A threonine on one of the target's helices, ringed by phenylalanines from the binder, is the landmark of this site. The target is a cytidyltransferase-like domain-containing protein. The starting design, a 76-residue minibinder, sets its second and third helices against the threonine's helix and lays its second strand alongside a target strand.

Target sequence: MPDFPADETEKIIMKLVMAFGTFDLLHPGHINFLRQAKKYGGLIVVIARDKTVRQVKGKLPRHTEKQRLTAVLGLNLADRAVLGSLKDKYAAIRKYRPGIIVLGYDQKYFTDQLKNFNLKIIRLKAYKPNKYKTSILKLK

Starting binder: MSEVEKLFEEFEKEQEELLKISRKELDKKFDEYFDKMKELGVVKEDEDDHLVFNKKYRGRVAKFGAFFYFVYLLLQ

Modelled complex:
């Protein structure tokens, strides 16, 4: 399927969906989350930096941010995947201007500042929450 | 032919050997390949300090990422 030309279809459907997360040790819960997110449009995934995860969780992820970035790309679900900014956690939102941000069911993020952006926030259902935990952090 | 094509051909030929090495050595090989991808413009830092991949090489990067993810899964 070719991408639609922006001029002909852009005003009918919100085009860009953004998901944030650490995506360490990818498991079926992460895959299900990204599949759900993809249903809303073109999917941009922002991967939390190692330093940011350490600052929030007190511990480095098992895989480095570069490993986590390439692993997410290997799922072939994201249209674009990027590492987040170390200086401004909202930089990706300002740059890519998504119409929709998807959050995991248990994702704790600073939603007050997200509401300052002109976009929709959607919380997605957890996949087998007792077995898999979605660890998607939006860090300050 | 191109340096990017040579890099990914080298990766493909090395895959069998990568299945046999330790996690520490695997991390080192990953970093070596990633650094080469960055040198060759397969992965770039943009002006906002985001690390992004060049869309031209999306398929090759995806195969690289899927392979390493698979090997790391086997080592768990």
């Amino acid at each position: 399927m070719p991408d639609f030309p922006a001029d002909e279809t852009e005003k009918i459907i919100m085009k860009l969906v953004m998901a944030f997360g650490t995506f360490d040790l990818l498991h079926p819960g992460h895959i299900n989350f990204l599949r759900q997110a993809k249903k809303y449009g073109g999917l941009i995934v922002v991967i939390a930096r190692d330093k940011t995860v350490r600052q929030v969780k007190g511990k480095l992820p098992r895989h480095t941010e570069k490993q986590r970035l390439t692993a997410v790309l290997g799922l072939n679900l994201a249209d674009r995947a990027v590492l987040g900014s170390l200086k401004d956690k909202y930089a990706a939102i300002r740059k890519y201007r998504p119409g929709i941000i998807v959050l995991g069911y248990d994702q704790k993020y600073f939603t007050d500042q997200l509401k300052n952006f002109n976009l929709k926030i959607i919380r997605l259902k957890a996949y087998k929450p007792n077995k898999y935990k979605t660890s998607i952090l939006k860090l300050k | 032919m191109s340096e990017v094509e040579k890099l990914f051909e080298e990766f493909e030929k090395e895959q069998e050997e990568l299945l046999k090495i330790s996690r520490k050595e695997l991390d080192k090989k990953f970093d070596e390949y990633f650094d080469k991808m960055k040198e060759l413009g397969v992965v770039k830092e943009d002006e906002d300090d985001h690390l992004v991949f060049n869309k031209k090489y999306r398929g090759r990067v995806a195969k690289f990422g899927a392979f390493f993810y698979f090997v790391y899964l086997l080592l768990q």

Every structure and outcome here is a model's prediction, and none has been tested by experiment. Each round edits the current lead, the best design so far, and is compared with it.

## Round 1: position 51

The edit is leucine 51 to isoleucine, on the binder's second strand. The leucine packs against target Leu69 and Leu83 and makes a backbone hydrogen bond with Leu83. Where is the variant predicted to land relative to the starting design?

Above it, so it becomes the current lead. Isoleucine keeps its hold on Leu83 but leaves Leu69. Nearby, binder Asp49 gains packing on target Lys87, and binder His50 bonds to the backbone of target Ala92. The strand may settle differently, though these contacts do not clearly explain the gain.

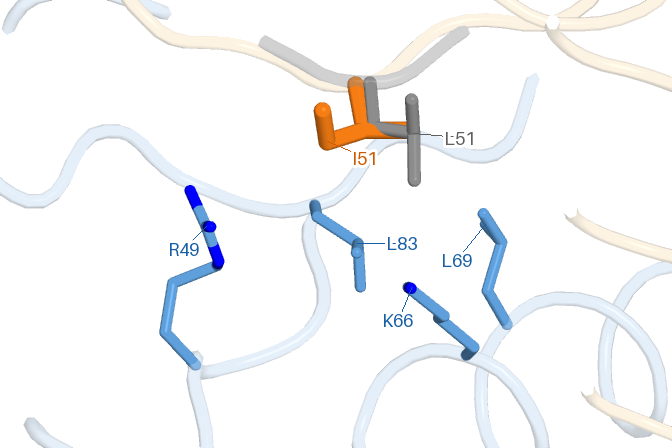
Leucine 51 to isoleucine near target Leu69 and Leu83, with the old side chain gray, the new one orange and target residues blue. Here and below, any dashes link polar atoms that lie close in one sampled model; the text goes by what most predictions agree on, which may be fewer bonds.

## Round 2: position 64

Phenylalanine 64 to tyrosine alters a third-helix residue that rests on target Thr70. What is the predicted net effect on binding?

A large loss, and the lead stands. Tyrosine still touches Thr70, but binder Asp49 loses contacts with target Arg49, Ser85 and Leu86. The added hydroxyl may be hard to accommodate in nonpolar surroundings.

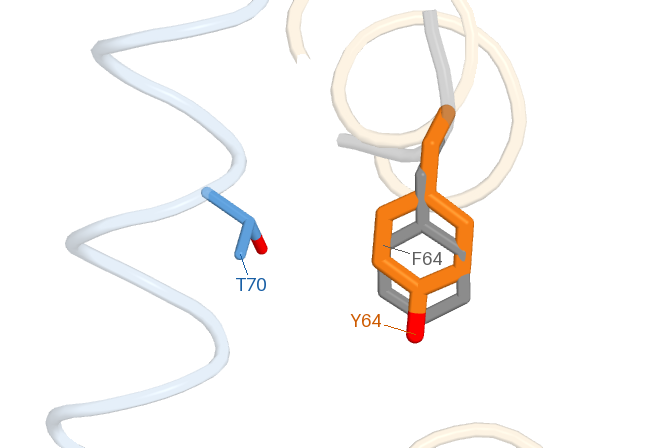
Phenylalanine 64 to tyrosine beside target Thr70.

## Round 3: positions 30 and 53

This round combines phenylalanine 30 to histidine with phenylalanine 53 to valine. In the binder's second helix, Phe30 covers target Lys66, Gln67 and Thr70; on its second strand, Phe53 meets target Leu73. Does the pair improve the modelled fit?

Yes, predicted binding improves, and both edits join the lead. Histidine keeps the packing and adds a hydrogen bond to Thr70, while valine still reaches Leu73. Binder Asp27 gains a salt bridge with target Arg62, and binder Asp31 engages target Thr64 and Lys66. A polar ring plausibly suits this polar patch, but neither edit can be credited alone.

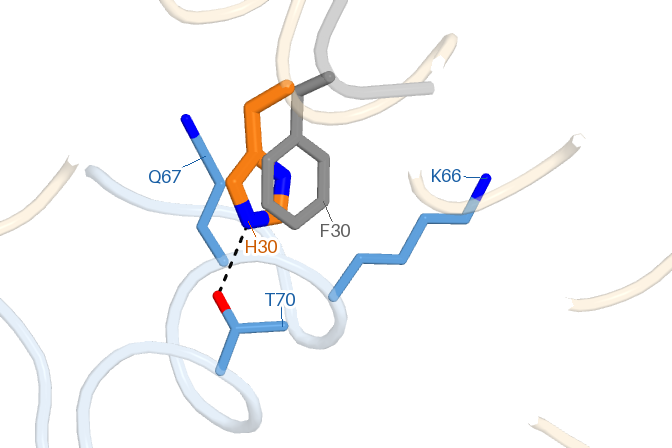
Phenylalanine 30 to histidine among target Lys66, Gln67 and Thr70.

## Round 4: position 51

Isoleucine 51 to methionine changes the residue that packs on target Leu83 and pairs with its backbone. Is the predicted result a better binder, a worse one or an equivalent?

An equivalent, so isoleucine stays. Methionine preserves both interactions, although binder Asp49 lets go of target Lys87. Backbone pairing needs no particular side chain, which may explain the tolerance.

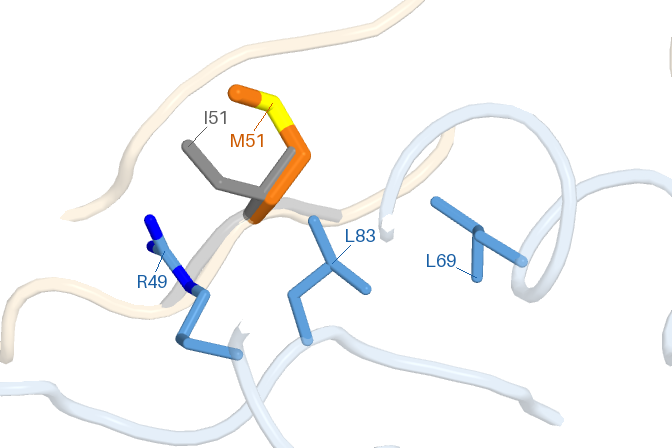
Isoleucine 51 to methionine near target Leu69 and Leu83.

## Round 5: positions 49 and 50

The edits are aspartate 49 to glycine and histidine 50 to methionine, both on the second strand. Asp49 contacts the target loop from Ser85 to Lys87, while His50 lies against target Gly84, Ser85, Ala91 and Ala92. Is the variant expected to bind more or less avidly?

Apparently neither, and the lead is unchanged. Glycine only grazes the loop, and binder Glu47 and Asp48 lose their salt bridges to target Lys95. Methionine gives up a hydrogen bond to Ala92 but extends to target Lys95 and Tyr96, so broader packing may offset the lost polar contacts.

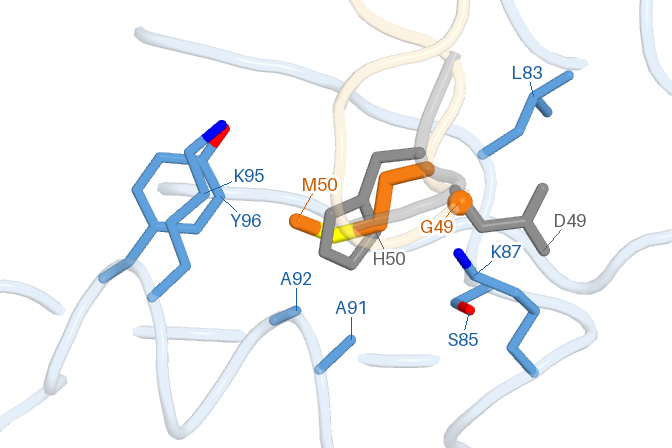
Aspartate 49 to glycine and histidine 50 to methionine, with target Ser85, Lys87, Ala91, Ala92, Lys95 and Tyr96.

## Round 6: position 58

Arginine 58 to isoleucine replaces a third-helix side chain that packs on target Leu73 and bonds to the backbone of target Ala78 and Asp79. Does this raise, lower or preserve predicted binding?

It preserves it, and arginine remains. Isoleucine hardly reaches Leu73 or Asp79, while binder Val61 picks up contact with Leu73. The arginine's hydrogen bonds seem dispensable, perhaps because water can replace them.

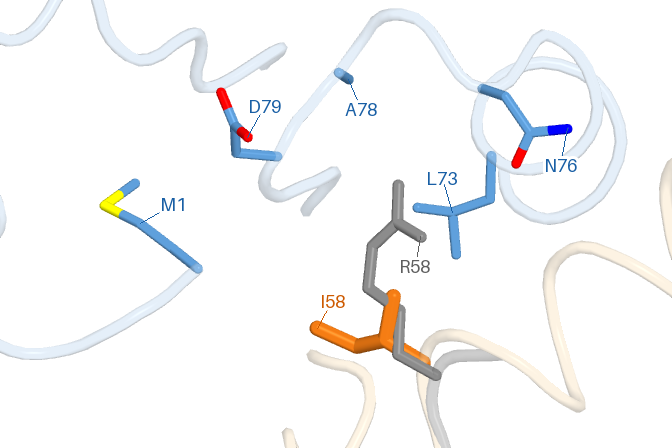
Arginine 58 to isoleucine near target Leu73, Ala78 and Asp79.

## Round 7: positions 48 and 72

Aspartate 48 to tyrosine comes with tyrosine 72 to histidine. The binder's loop residue Asp48 forms a salt bridge with target Lys95 and a backbone bond to target Ser85. Its third-helix Tyr72 packs on target His63 and bonds to target Gln67. Where does the model place this variant relative to the current lead?

On par, so neither edit is kept. Tyr48 retains the backbone bond and trades charge pairing for packing on target Ala91 and Lys95. His72 still meets His63 but loses Gln67, which binder Asp31 now engages. These exchanges may cancel.

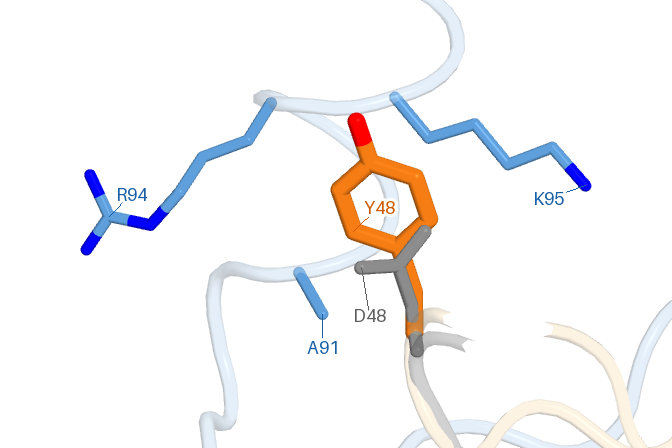
Aspartate 48 to tyrosine near target Ala91, Arg94 and Lys95.

## Round 8: positions 34 and 47

The edits are phenylalanine 34 to glutamine and glutamate 47 to tryptophan. From the binder's second helix, Phe34 packs on target Lys66, Leu69 and Thr70; from a loop, Glu47 pairs with target Lys95. What net change in binding is predicted?

A large loss, and both are discarded. The model finds no reliable placement for the binder, so new contacts cannot be read. Glu47's salt bridge vanishes harmlessly in rounds 5 and 7, which casts suspicion on the missing phenylalanine, although the bulky tryptophan could also be responsible.

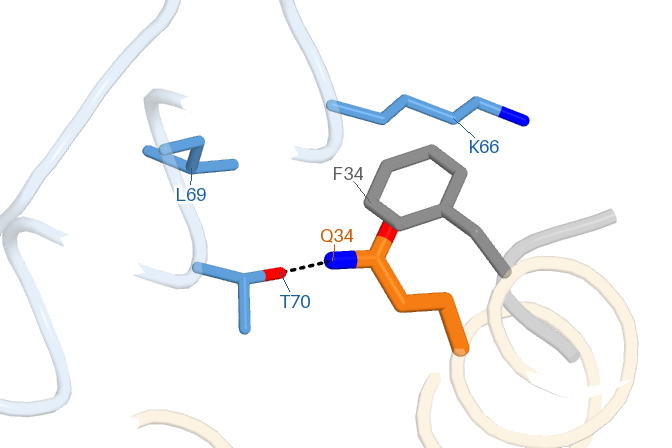
Phenylalanine 34 to glutamine, with target Lys66, Leu69 and Thr70.

## Round 9: positions 55 and 64

Lysine 55 to methionine is paired with phenylalanine 64 to leucine. The binder's loop lysine sits near the like charge of target Arg80, and the phenylalanine touches target Thr70. Does the modelled fit improve?

No, predicted binding is unchanged, and the lead holds. Methionine packs on Arg80, leucine makes no lasting target contact, and binder Asp27 and Asp31 lose their links to target Arg62, Thr64 and Lys66. Nonpolar character may matter more at position 64 than touching Thr70, though relieved repulsion at 55 could mask a cost.

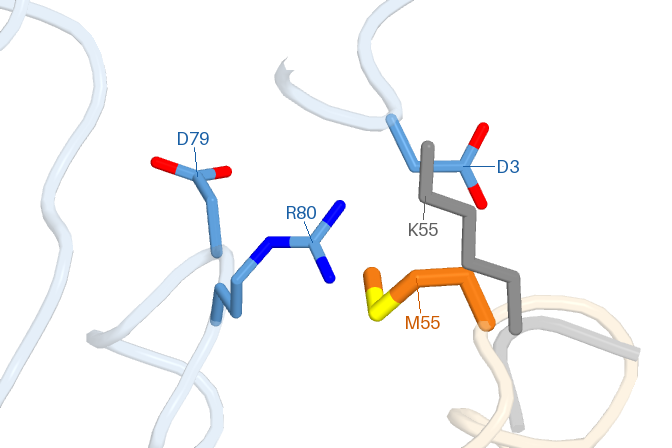
Lysine 55 to methionine near target Asp79 and Arg80.

## Round 10: positions 34 and 55

Here phenylalanine 34 to tyrosine accompanies lysine 55 to tryptophan. The phenylalanine spans target Lys66, Leu69 and Thr70, and the lysine neighbors target Arg80. Does the model see a better, worse or equivalent binder?

An equivalent one, which is not adopted. Tyrosine keeps Lys66 and Thr70 but not Leu69, and tryptophan finds no stable partner on the target. An aromatic ring at 34 appears sufficient, even with a hydroxyl attached.

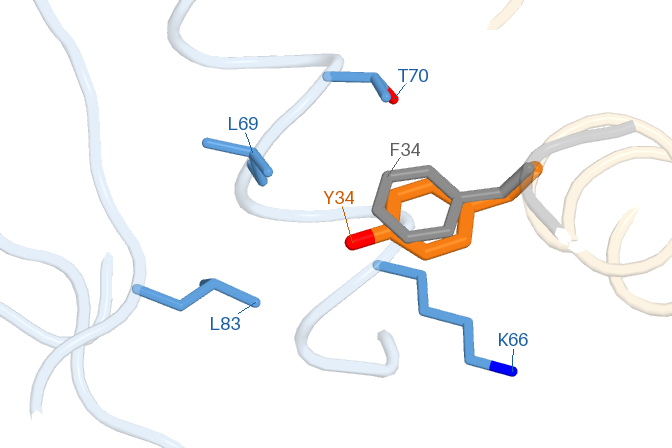
Phenylalanine 34 to tyrosine beside target Lys66, Leu69 and Thr70.

## Round 11: position 62

Alanine 62 to threonine enlarges a third-helix residue that touches target Leu73. Is binding predicted to be more or less avid?

Neither, it seems, so alanine stays. Threonine packs on target Asn76 instead, and the hydrogen bonds around target Gln67 rearrange. There appears to be room for a slightly larger side chain, but no reward for it.

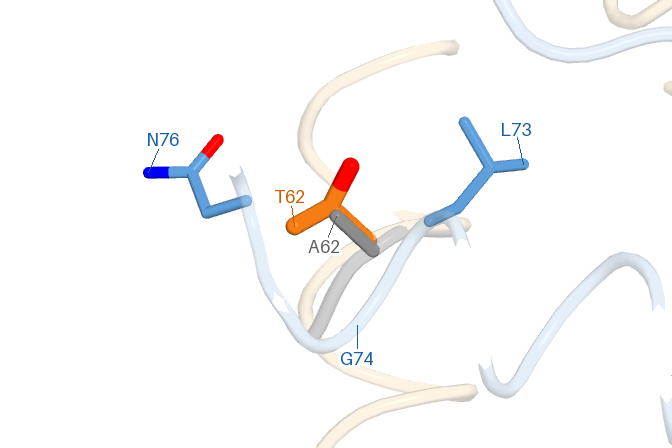
Alanine 62 to threonine near target Leu73, Gly74 and Asn76.

## Round 12: positions 34 and 64

The edits are phenylalanine 34 to aspartate and phenylalanine 64 to tryptophan. Both original rings pack on target Thr70, and the one at 34 also meets target Lys66 and Leu69. Is predicted binding raised, lowered or preserved?

It is lowered sharply, and the lead stands. The binder shifts on the target, with aspartate only brushing Lys66 and tryptophan still on Thr70. Stripping nonpolar cover from 34 or crowding 64 could each be to blame.

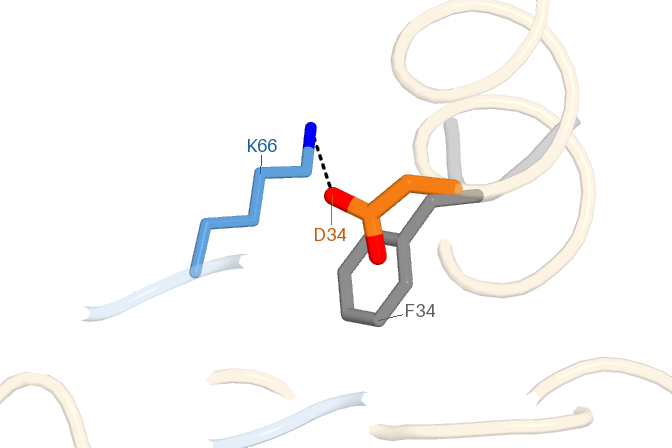
Phenylalanine 34 to aspartate near target Lys66, with the old binder laid onto the new pose.

## Round 13: position 64

Phenylalanine 64 to histidine, made alone, changes the third-helix ring resting on target Thr70. Where is this variant predicted to land against the current lead?

Far below it, so phenylalanine stays. Histidine scarcely meets Thr70, and binder Asp27 and Asp31 lose the same links as in round 9. Since that leucine variant holds level, these losses explain little. More likely the position dislikes polar groups, which tyrosine, tryptophan and histidine all carry.

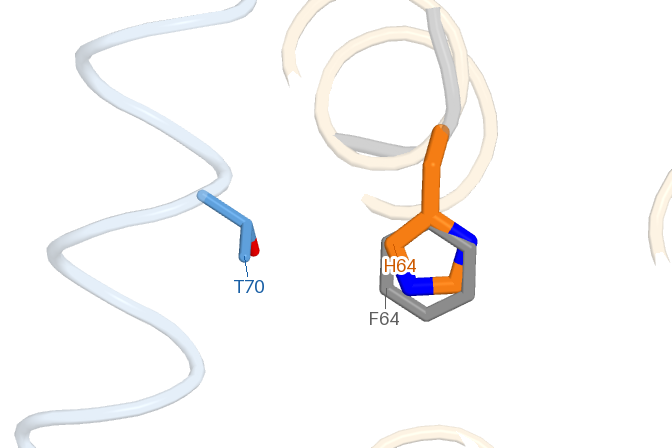
Phenylalanine 64 to histidine beside target Thr70.

## Round 14: positions 27 and 53

Aspartate 27 to isoleucine is combined with valine 53 to glutamine. The second-helix aspartate forms a salt bridge with target Arg62 and a hydrogen bond with target Gln67, and the strand valine touches target Leu73. What is the expected net effect on binding?

A loss, and neither edit is kept. Isoleucine merely packs on Gln67, while glutamine maintains contact with Leu73. A nonpolar side chain probably suits the polar patch facing 27 poorly, but the two edits are not separated.

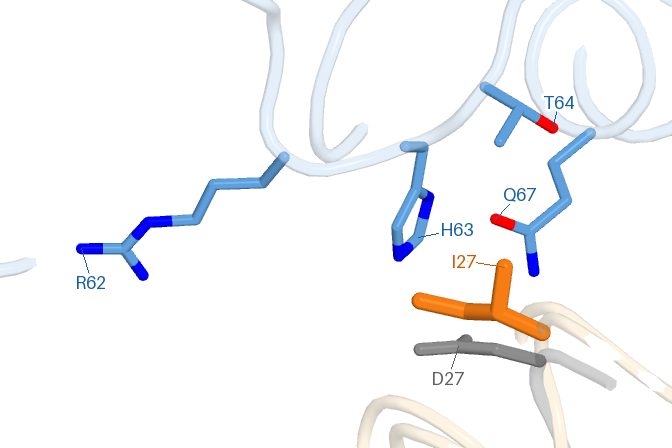
Aspartate 27 to isoleucine among target Arg62, His63, Thr64 and Gln67.

## Round 15: positions 51 and 58

The edits are isoleucine 51 to valine and arginine 58 to glutamine. The isoleucine pairs with and packs on target Leu83; the arginine touches target Leu73 and the backbone of target Ala78 and Asp79. Do they improve the modelled fit?

No, predicted binding stays level and the lead carries on. Valine keeps both Leu83 interactions, and glutamine gives up only Ala78. Shorter side chains seem able to do much the same work.

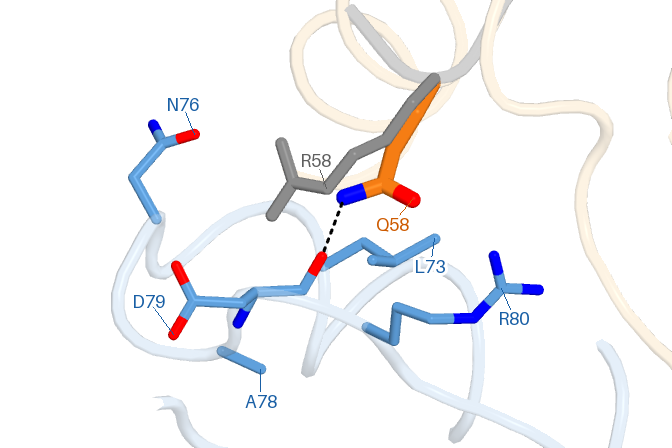
Arginine 58 to glutamine near target Leu73, Ala78 and Asp79.

## Round 16: positions 27 and 50

Aspartate 27 to glutamate comes with histidine 50 to phenylalanine. The aspartate engages target Arg62 and Gln67, and the histidine lies against target Gly84, Ser85, Ala91 and Ala92. Is the variant predicted to be better, worse or equivalent?

Equivalent, so the lead is retained. Glutamate keeps the Arg62 salt bridge and adds a hydrogen bond to target His63. Phenylalanine, like methionine earlier, swaps the Ala92 hydrogen bond for packing on target Lys95 and Tyr96, apparently an even trade.

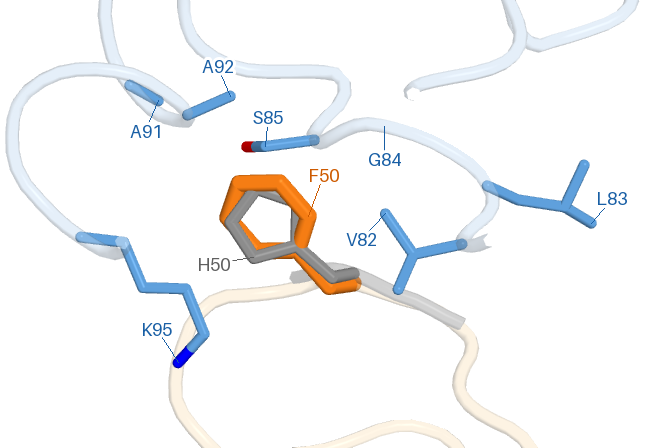
Histidine 50 to phenylalanine against target Gly84, Ser85, Ala91, Ala92 and Lys95.

## Round 17: positions 35 and 55

Aspartate 35 to arginine and lysine 55 to aspartate each reverse a charge. The second-helix aspartate pairs with target Lys66, while the loop lysine lies near target Arg80. Should we expect more or less avid binding?

Apparently neither, and the lead stays. Binder Arg35 has no consistent target contact, but Asp55 forms a salt bridge with Arg80, and binder Asp31 takes over the pairing with Lys66. Surface charge pairs may be largely interchangeable here.

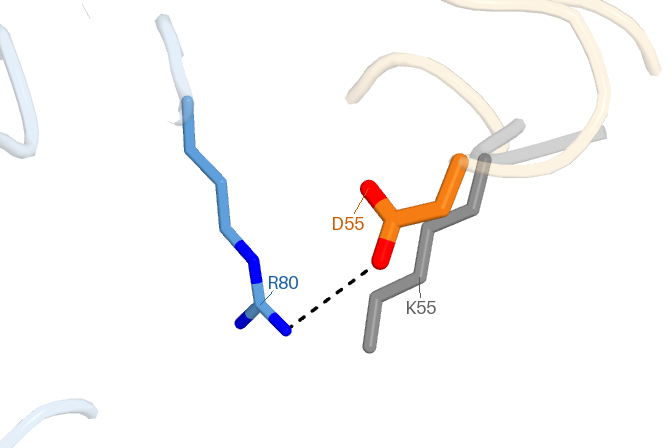
Lysine 55 to aspartate beside target Arg80.

## Round 18: position 53

Valine 53 to glutamate puts a charge on the strand residue that packs on target Leu73. Does it raise, lower or preserve computed binding?

It preserves it, and valine remains. Glutamate still touches Leu73 and adds a salt bridge with target Arg80, while binder Glu47 and Asp48 lose theirs with target Lys95. This tolerance of a polar side chain hints that position 27 is the likelier source of the loss in round 14.

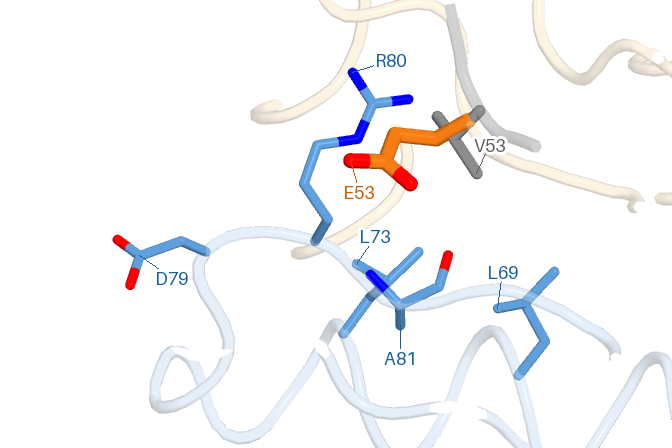
Valine 53 to glutamate near target Leu73 and Arg80.

## What this target wants

The best design is the lead from round 3, carrying leucine 51 to isoleucine, phenylalanine 30 to histidine and phenylalanine 53 to valine. It is predicted to bind far better than the start, with a confidently modelled interface.

Final binder: MSEVEKLFEEFEKEQEELLKISRKELDKKHDEYFDKMKELGVVKEDEDDHIVVNKKYRGRVAKFGAFFYFVYLLLQ

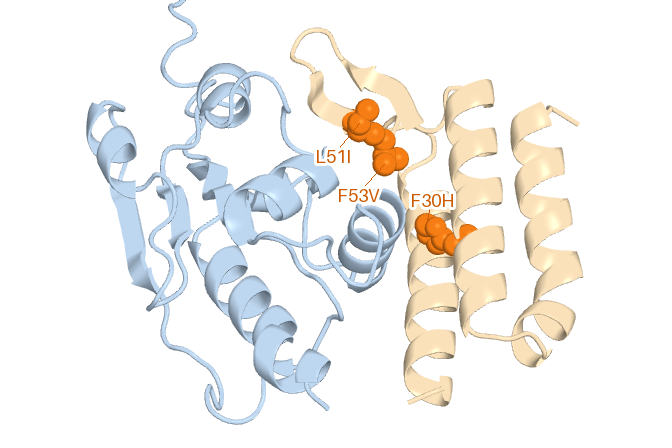
The whole final complex, with the target pale blue, the binder pale orange and the side chains that differ from the start as orange spheres.

Around target Thr70, the predictions favor an aromatic ring at binder position 34 and a purely nonpolar side chain at 64, where phenylalanine is best supported and leucine is tolerated in a paired edit. Histidine at 30, which both packs on and bonds to Thr70, is favored together with valine at 53. Binder position 27 appears to prefer an acid facing target Arg62.

Along the strand, the predictions favor backbone pairing with target Leu83, with isoleucine, valine or methionine at binder position 51. Position 50 accepts histidine, methionine or phenylalanine against target Ala91 and Ala92. Binder positions 48, 49, 53, 55, 58 and 62 look forgiving, and new salt bridges to target Arg80 bring no net predicted gain.

The predictions argue most directly against tyrosine or histidine at binder position 64. Tryptophan at 64 or 47, glutamine or aspartate at 34, and isoleucine at 27 are also best avoided, though that evidence comes only from paired edits.